# Designing a minibinder for a WG repeat-containing protein

The target is a WG repeat-containing protein from Fluviicola sp.

Target sequence: MNFKQLLIGVLLFSSVSYGQTGYKKVYKSGEYQPNWSLVKTIAGTYGFIDKSGKEVVHPIYAKIWKFGEYHENIALVKSITDTYGFIDKTGKEVVHPIYTLEEIKQRFRTLYQP

Starting binder: DDDDDDDDDDDDDDDDDDDDDDNENARYIRKLRKRLKKMQKAAKYQNPEQKRYLYKLIRILIRSILERLAN

Folding the sequences together gives this model.
Amino acid sequence: MNFKQLLIGVLLFSSVSYGQTGYKKVYKSGEYQPNWSLVKTIAGTYGFIDKSGKEVVHPIYAKIWKFGEYHENIALVKSITDTYGFIDKTGKEVVHPIYTLEEIKQRFRTLYQP
Amino acid sequence: DDDDDDDDDDDDDDDDDDDDDDNENARYIRKLRKRLKKMQKAAKYQNPEQKRYLYKLIRILIRSILERLAN
Repeated sequence: MNFKQLLIGVLLFSSVSYGQTGYKKVYKSGEYQPNWSLVKTIAGTYGFIDKSGKEVVHPIYAKIWKFGEYHENIALVKSITDTYGFIDKTGKEVVHPIYTLEEIKQRFRTLYQP
Repeated sequence: DDDDDDDDDDDDDDDDDDDDDDNENARYIRKLRKRLKKMQKAAKYQNPEQKRYLYKLIRILIRSILERLAN
């Protein structure tokens, strides 16, 4: 589903109108995960859509890093209040972004146990 | 540069280098206020479903700002 406009029956996102979907920018796919494109909303937050235009990660994050920096299956995310957590390769928040970066560096092995 | 584009930030690299706690807190509050303004502006142009979502984020920012001001 989307961010909604959706809504609407089968959303045929002819994609790509930056203002039409609420996205200010849609980046090239594959920079983070195959078949995902990073999106930036006009509110300045980031998320991911898949090739069909479905939001696999809701665009609520102030920043998203690449997978593999802490564990191969997770990516660091930063909330709009500058606290940190992780998402996995299915788009799930496996660690809610409520920690400082120092807490993440010290505790990530305990916080994320696959 | 960092971007792709419009940035209103430097915010991903300066968090560690502030060496003054009062300045850091004030900088953080200003950063949150900039995000708040941007989200309030964006909410005006979104459909109702997107507005509800943005209002949740707006409330989070307001709460965080007020908590920092109360300390």

Every structure and every effect on binding described here comes from computation, not experiment.

## Helices 2 and 3

Round 1. Consider I60→R in binder helix 3, where the isoleucine only grazes target T81. Relative to the baseline, the best design so far, predicted affinity is lowered, so the starting design stays. The variant cannot be placed reliably on the target, which leaves the cause open.

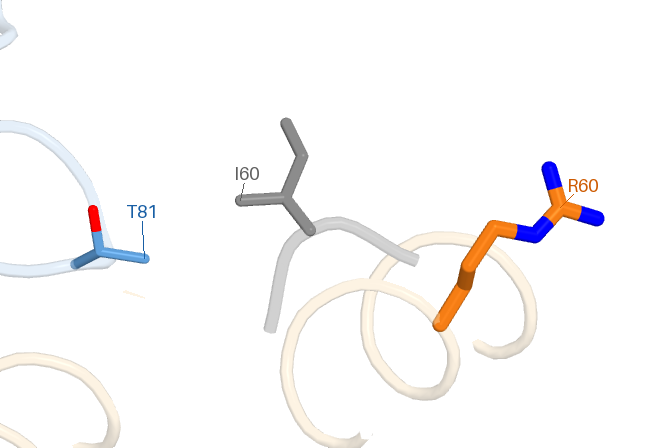
I60→R near target T81, laid onto the baseline pose, with the old side chain gray, the new one orange and the target blue. In every panel, a dashed line is a polar contact in that particular model; the text counts only contacts that most of the models share.

Round 2. Binder D4, in helix 1, has no steady partner, and Q50, in helix 3, brushes target G22. Introducing D4→Q/Q50→W is predicted to leave binding about the same, and neither mutation is kept. Q4 remains free, while W50 lies against target Y18, G22, Y23 and T41 in a shifted pose. Covering more surface is apparently not enough.

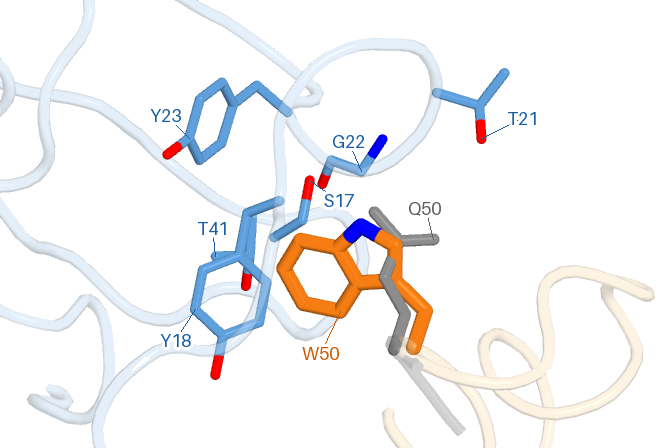
Q50→W near target Y18, G22, Y23 and T41, with the old binder laid onto the new pose.

Round 3. In binder helix 2, M39 rests on target I80, and A42 on target I42 and A43. Introduced together, M39→D/A42→V give a severely compromised predicted affinity and are dropped. No dependable pose emerges. Aspartate probably puts charge against a hydrophobic surface, and branched valine may crowd the alanine's space, but their effects cannot be separated.

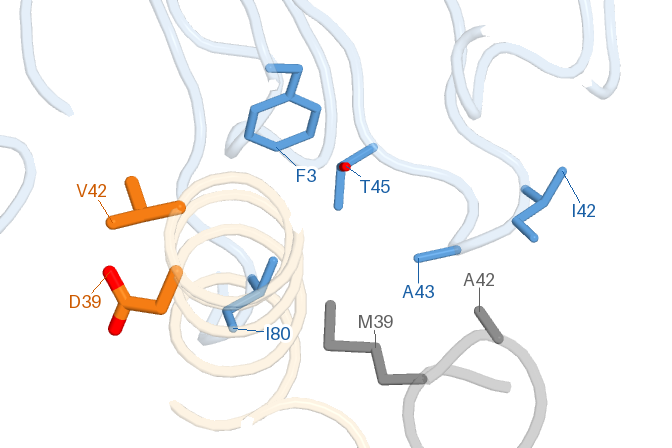
M39→D/A42→V on the baseline pose, near target I42, A43 and I80.

Round 4. R35→Y replaces a helix 2 arginine that lies against target I80, hydrogen-bonds to its backbone and forms a salt bridge with target D82, despite the like charge of target K78 nearby. The variant's computed affinity is far lower, and R35 stays. The new pose is uncertain, but tyrosine cannot form the salt bridge and probably misses the backbone bond too.

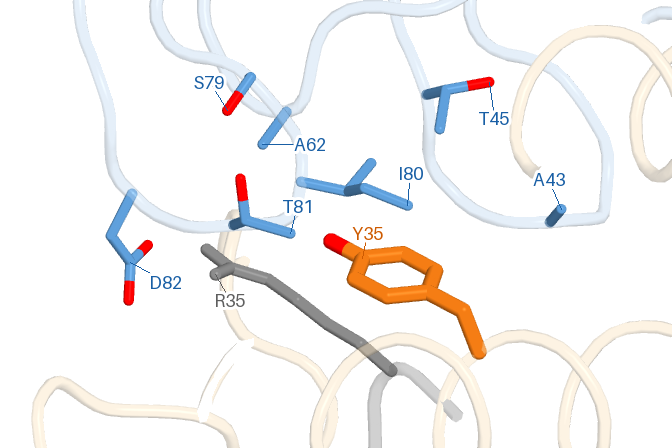
R35→Y near target S79, I80, T81 and D82.

Round 5. K31→Y/Y53→I changes a helix 2 lysine paired with target D82 and a helix 3 tyrosine resting on target I60. The modelled grip is looser than before, and the baseline stands. Losing the salt bridge is a plausible cause, although there is no reliable pose and neither mutation is tested alone.

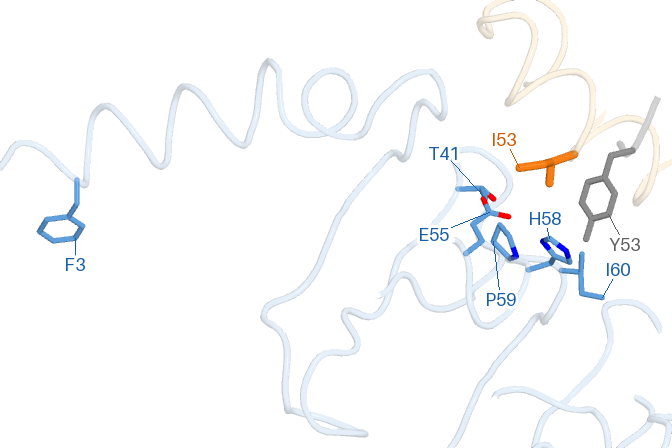
Y53→I near target H58, P59 and I60.

Round 6. Consider Y28→L in helix 2, where the tyrosine touches target T81 and D82 and hydrogen-bonds to the T81 backbone. Predicted affinity is essentially neither raised nor lowered, and Y28 stays. Leucine retains only the D82 contact, but the binder shifts, bringing its L32 and S64 onto target T81 and its L54 onto target I42. These gains may offset the lost bond.

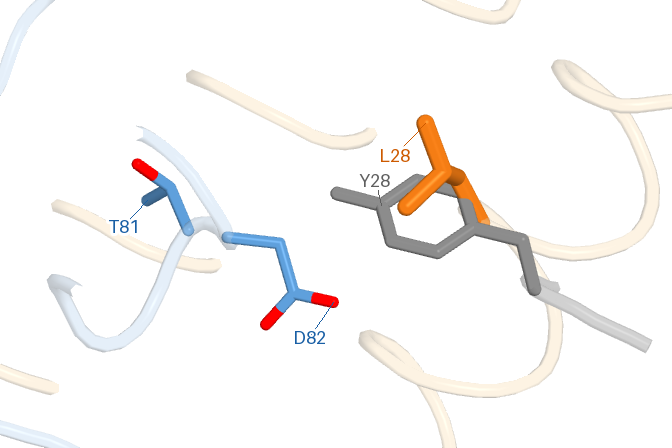
Y28→L beside target T81 and D82.

Round 7. Binder R35 engages target I80 and D82, while binder A42 meets target I42 and A43. Introducing R35→V/A42→E is expected to lower binding sharply, and both are discarded. The complex cannot be modelled with confidence. Valine is short and uncharged, so it presumably forfeits arginine's polar bonds, and glutamate may suit the nonpolar patch poorly.

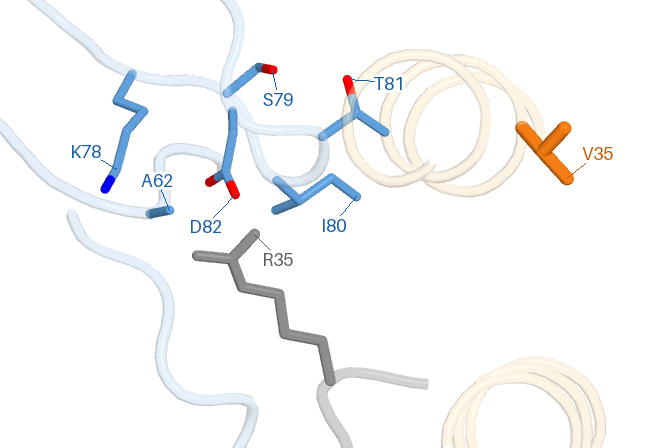
R35→V on the baseline pose, near target K78, I80 and D82.

## Around the loop between helices 2 and 3

Round 8. Q50→H replaces the helix 3 glutamine that skims target G22. Introduced into the binder, it gives an improved predicted affinity and enters the baseline. Histidine sits against target Y23 and hydrogen-bonds to target E55. As the pose adjusts, binder Y28 and Y53 gain hydrogen bonds to target D82 and H58, respectively, and binder L57 reaches target I60. Tryptophan also touches Y23 from this position, so the advantage may lie in histidine's smaller size and its bond to E55.

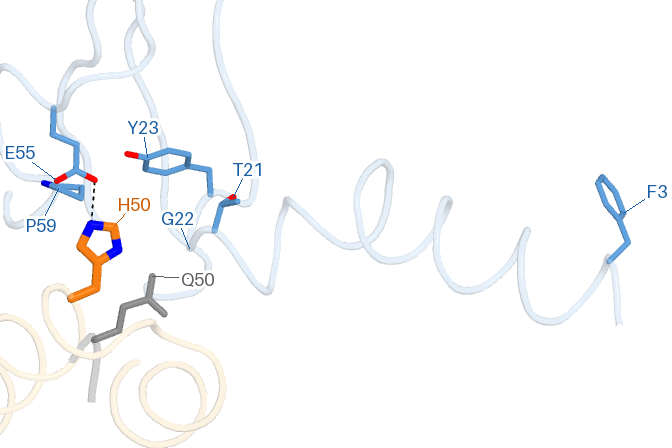
Q50→H near target G22, Y23, E55 and P59.

Round 9. K31→R/Q46→M alters a lysine that now sits near the like charge of target K78, and a loop glutamine in faint contact with target T21 and G22. The variant's computed affinity is higher, and both mutations carry forward. R31 forms a salt bridge with target D82, and M46 settles on target T41 and I42. In the shifted pose, binder Y28 loses its bond to target D82 but leans on T81, and binder I60 meets target I80. Better charge pairing, added hydrophobic contact or both could be responsible.

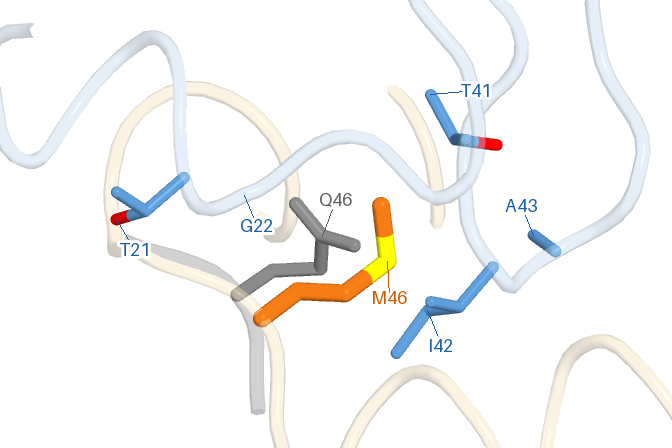
Q46→M near target T21, G22, T41 and I42.

## Outer and inner faces of the helices

Round 10. A26→I enlarges a helix 2 residue with no lasting target contact. The modelled grip is hardly tighter or looser than before, and alanine stays. The pose moves and binder M46 picks up target A43, but the isoleucine itself finds no partner.

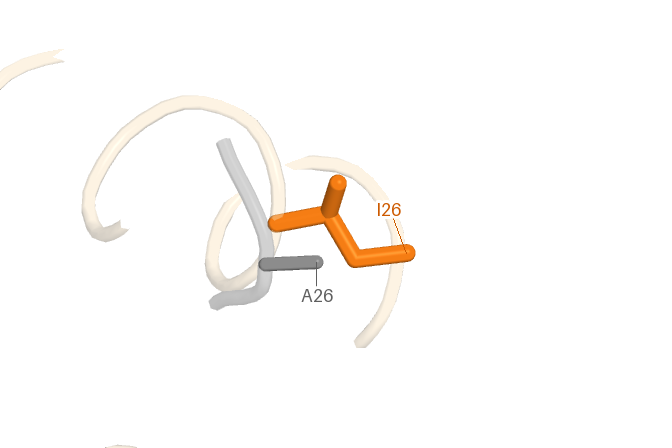
A26→I, with no target residue close enough to draw.

Round 11. Consider A26→L at the same unengaged position. Predicted affinity stays near that of the baseline, which is retained. Leucine makes no steady contact either, suggesting that this position lies outside the interface.

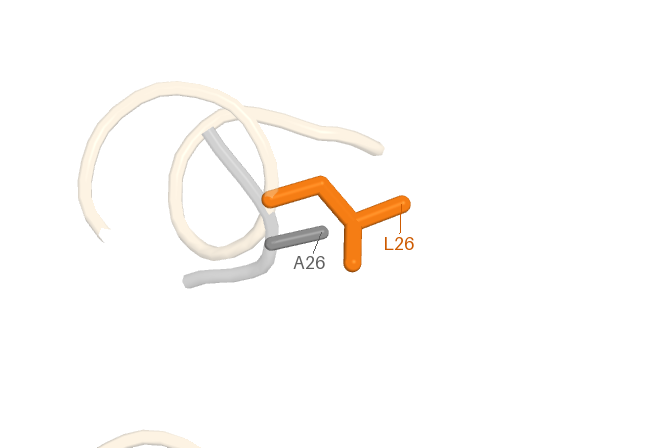
A26→L, with no target residue within drawing range.

Round 12. Binder L32, in helix 2, touches target T81, while L54 and L61, in helix 3, touch target A43 and I80, respectively. Introducing L32→W/L54→R/L61→M is predicted to lower binding greatly, so the leucines remain. No trustworthy pose is found. Tryptophan's bulk, arginine's charge or methionine's flexibility could each disturb a closely fitted hydrophobic face.

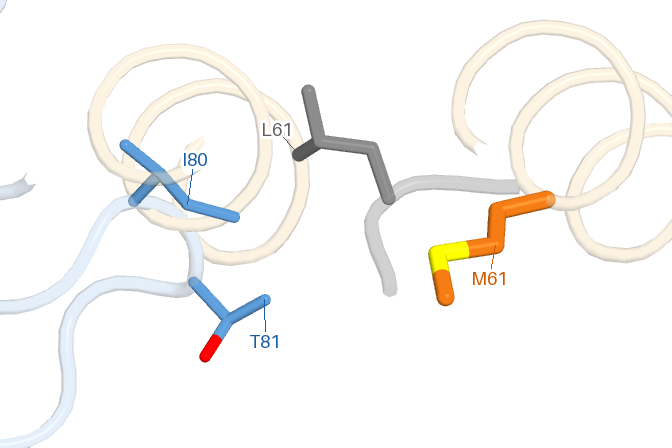
L61→M on the baseline pose, near target I80 and T81.

Round 13. Binder D8, in a loop, hydrogen-bonds to target Y46, and binder R35 still holds target I80 and D82. Introduced together, D8→W/R35→Y give a badly compromised computed affinity and are rejected. The variant's placement is uncertain. R35→Y alone causes a large predicted loss in round 4, so it may be sufficient here, and the effect of D8→W is unknown.

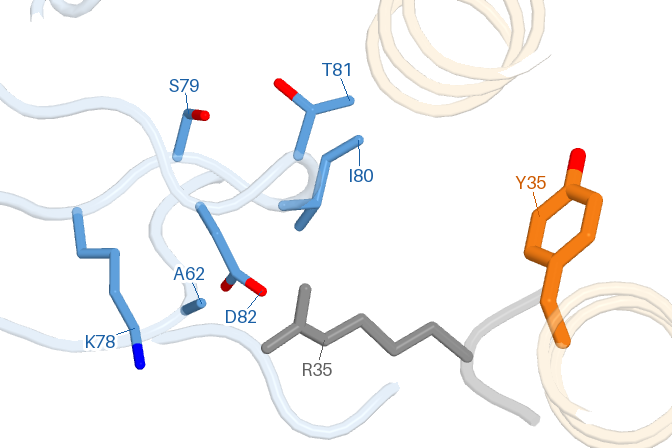
R35→Y on the baseline pose, near target K78, I80 and D82.

## The end of helix 2 and its neighbors

Round 14. Y45→M replaces a helix 2 tyrosine that just reaches target I42. Seemingly, the variant's predicted affinity is the same as the baseline's, and Y45 stays. Methionine makes fuller contact with I42, but perhaps adds too little to matter.

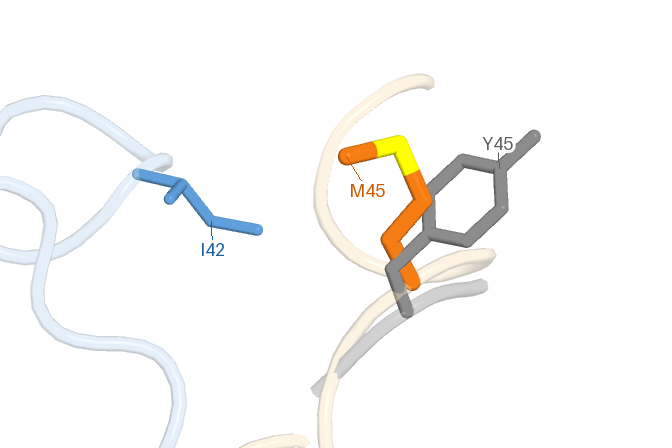
Y45→M beside target I42.

Round 15. N47→D puts a charge on a loop residue that lightly touches target G19. The modelled grip is tighter than before, and D47 joins the baseline. Aspartate rests against target Q20. The binder shifts so that its H50 presses on target E55 and P59, while its Y53 leaves target P59 and I60. Better seating of the histidine may help, though this exchange of contacts gives no clear explanation.

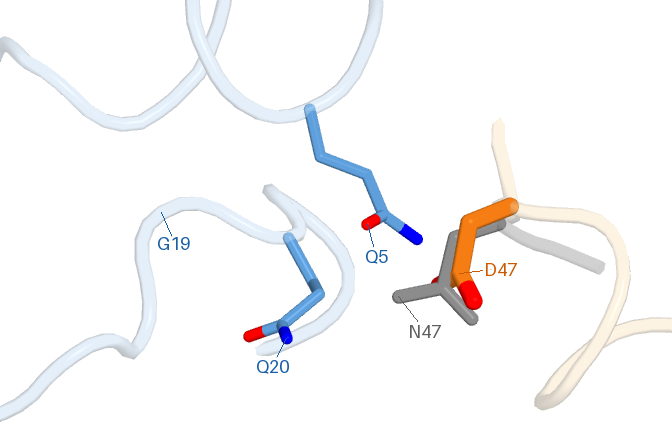
N47→D near target Q5, G19 and Q20.

Round 16. Consider D1→N/M39→F/Y53→I. Binder D1 has no steady partner, M39 contacts target I80, and Y53 both touches and hydrogen-bonds to target H58. Predicted affinity is raised, and all three carry forward. N1 remains free, F39 spans target A43, T45 and I80, and I53 touches H58 without the hydrogen bond. Binder Y28 and K38 lose their packing against target D82 and A43, respectively. The broad phenyl ring is a plausible contributor, but no variant isolates it. Y53→I also appears in round 5, so it occurs in both a predicted gain and a predicted loss.

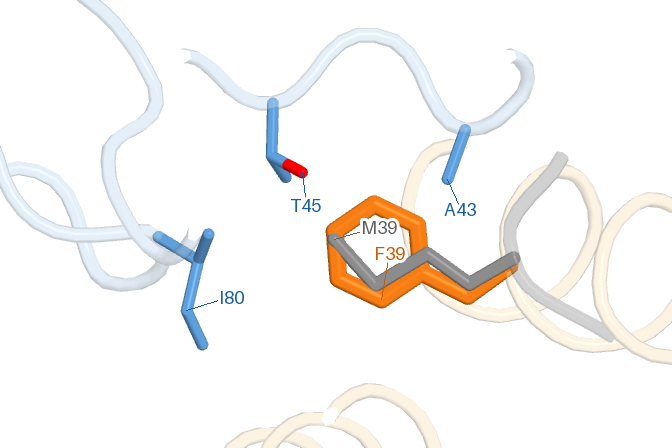
M39→F near target A43, T45 and I80.

Round 17. K38→D reverses the charge of a helix 2 residue that grazes target I42, A43 and G44. Introducing it is expected to lower binding steeply, and K38 stays. Aspartate makes no steady contact, the pose moves, and binder I53 leaves target H58. These changes do not explain so large a loss. Aspartate's poor helix propensity or the charge reversal may contribute.

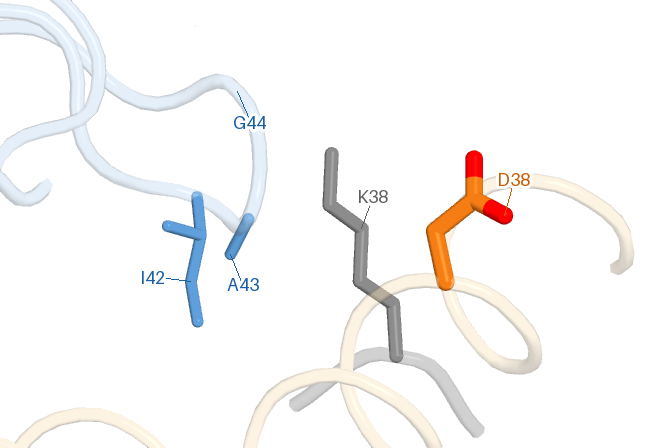
K38→D near target I42, A43 and G44.

## The whole interface

The best design carries D1→N/K31→R/M39→F/Q46→M/N47→D/Q50→H/Y53→I. It is predicted to bind far better than the start, and its interface is modelled with confidence.

Final binder: NDDDDDDDDDDDDDDDDDDDDDNENARYIRRLRKRLKKFQKAAKYMDPEHKRILYKLIRILIRSILERLAN

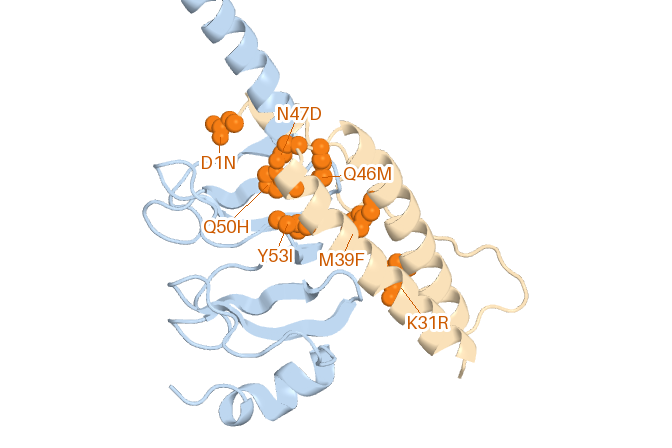
The final complex, with the target pale blue, the binder pale orange and the side chains that differ from the start as orange spheres.

The predictions favor a hydrophobic cluster around target I80, supplied by binder F39, L57, I60 and L61. Beside it, target T41, I42 and A43 take nonpolar partners from the binder: a small alanine at 42, methionine at 46 and leucine at 54.

Polar contacts flank this core. On one side, the models favor binder arginines at 31 and 35 facing target D82, with R35 also bonding to the backbone of target I80. On the other, they favor histidine at binder position 50, against target Y23 and E55, and aspartate at 47, beside target Q20.

Binder positions 26, 28 and 45 tolerate the hydrophobic replacements tried, without predicted benefit. The predictions argue against replacing R35, or placing aspartate at 38 or arginine at 60. They also disfavor charge at the nonpolar positions 39, 42 and 54, although that evidence comes only from combined mutations.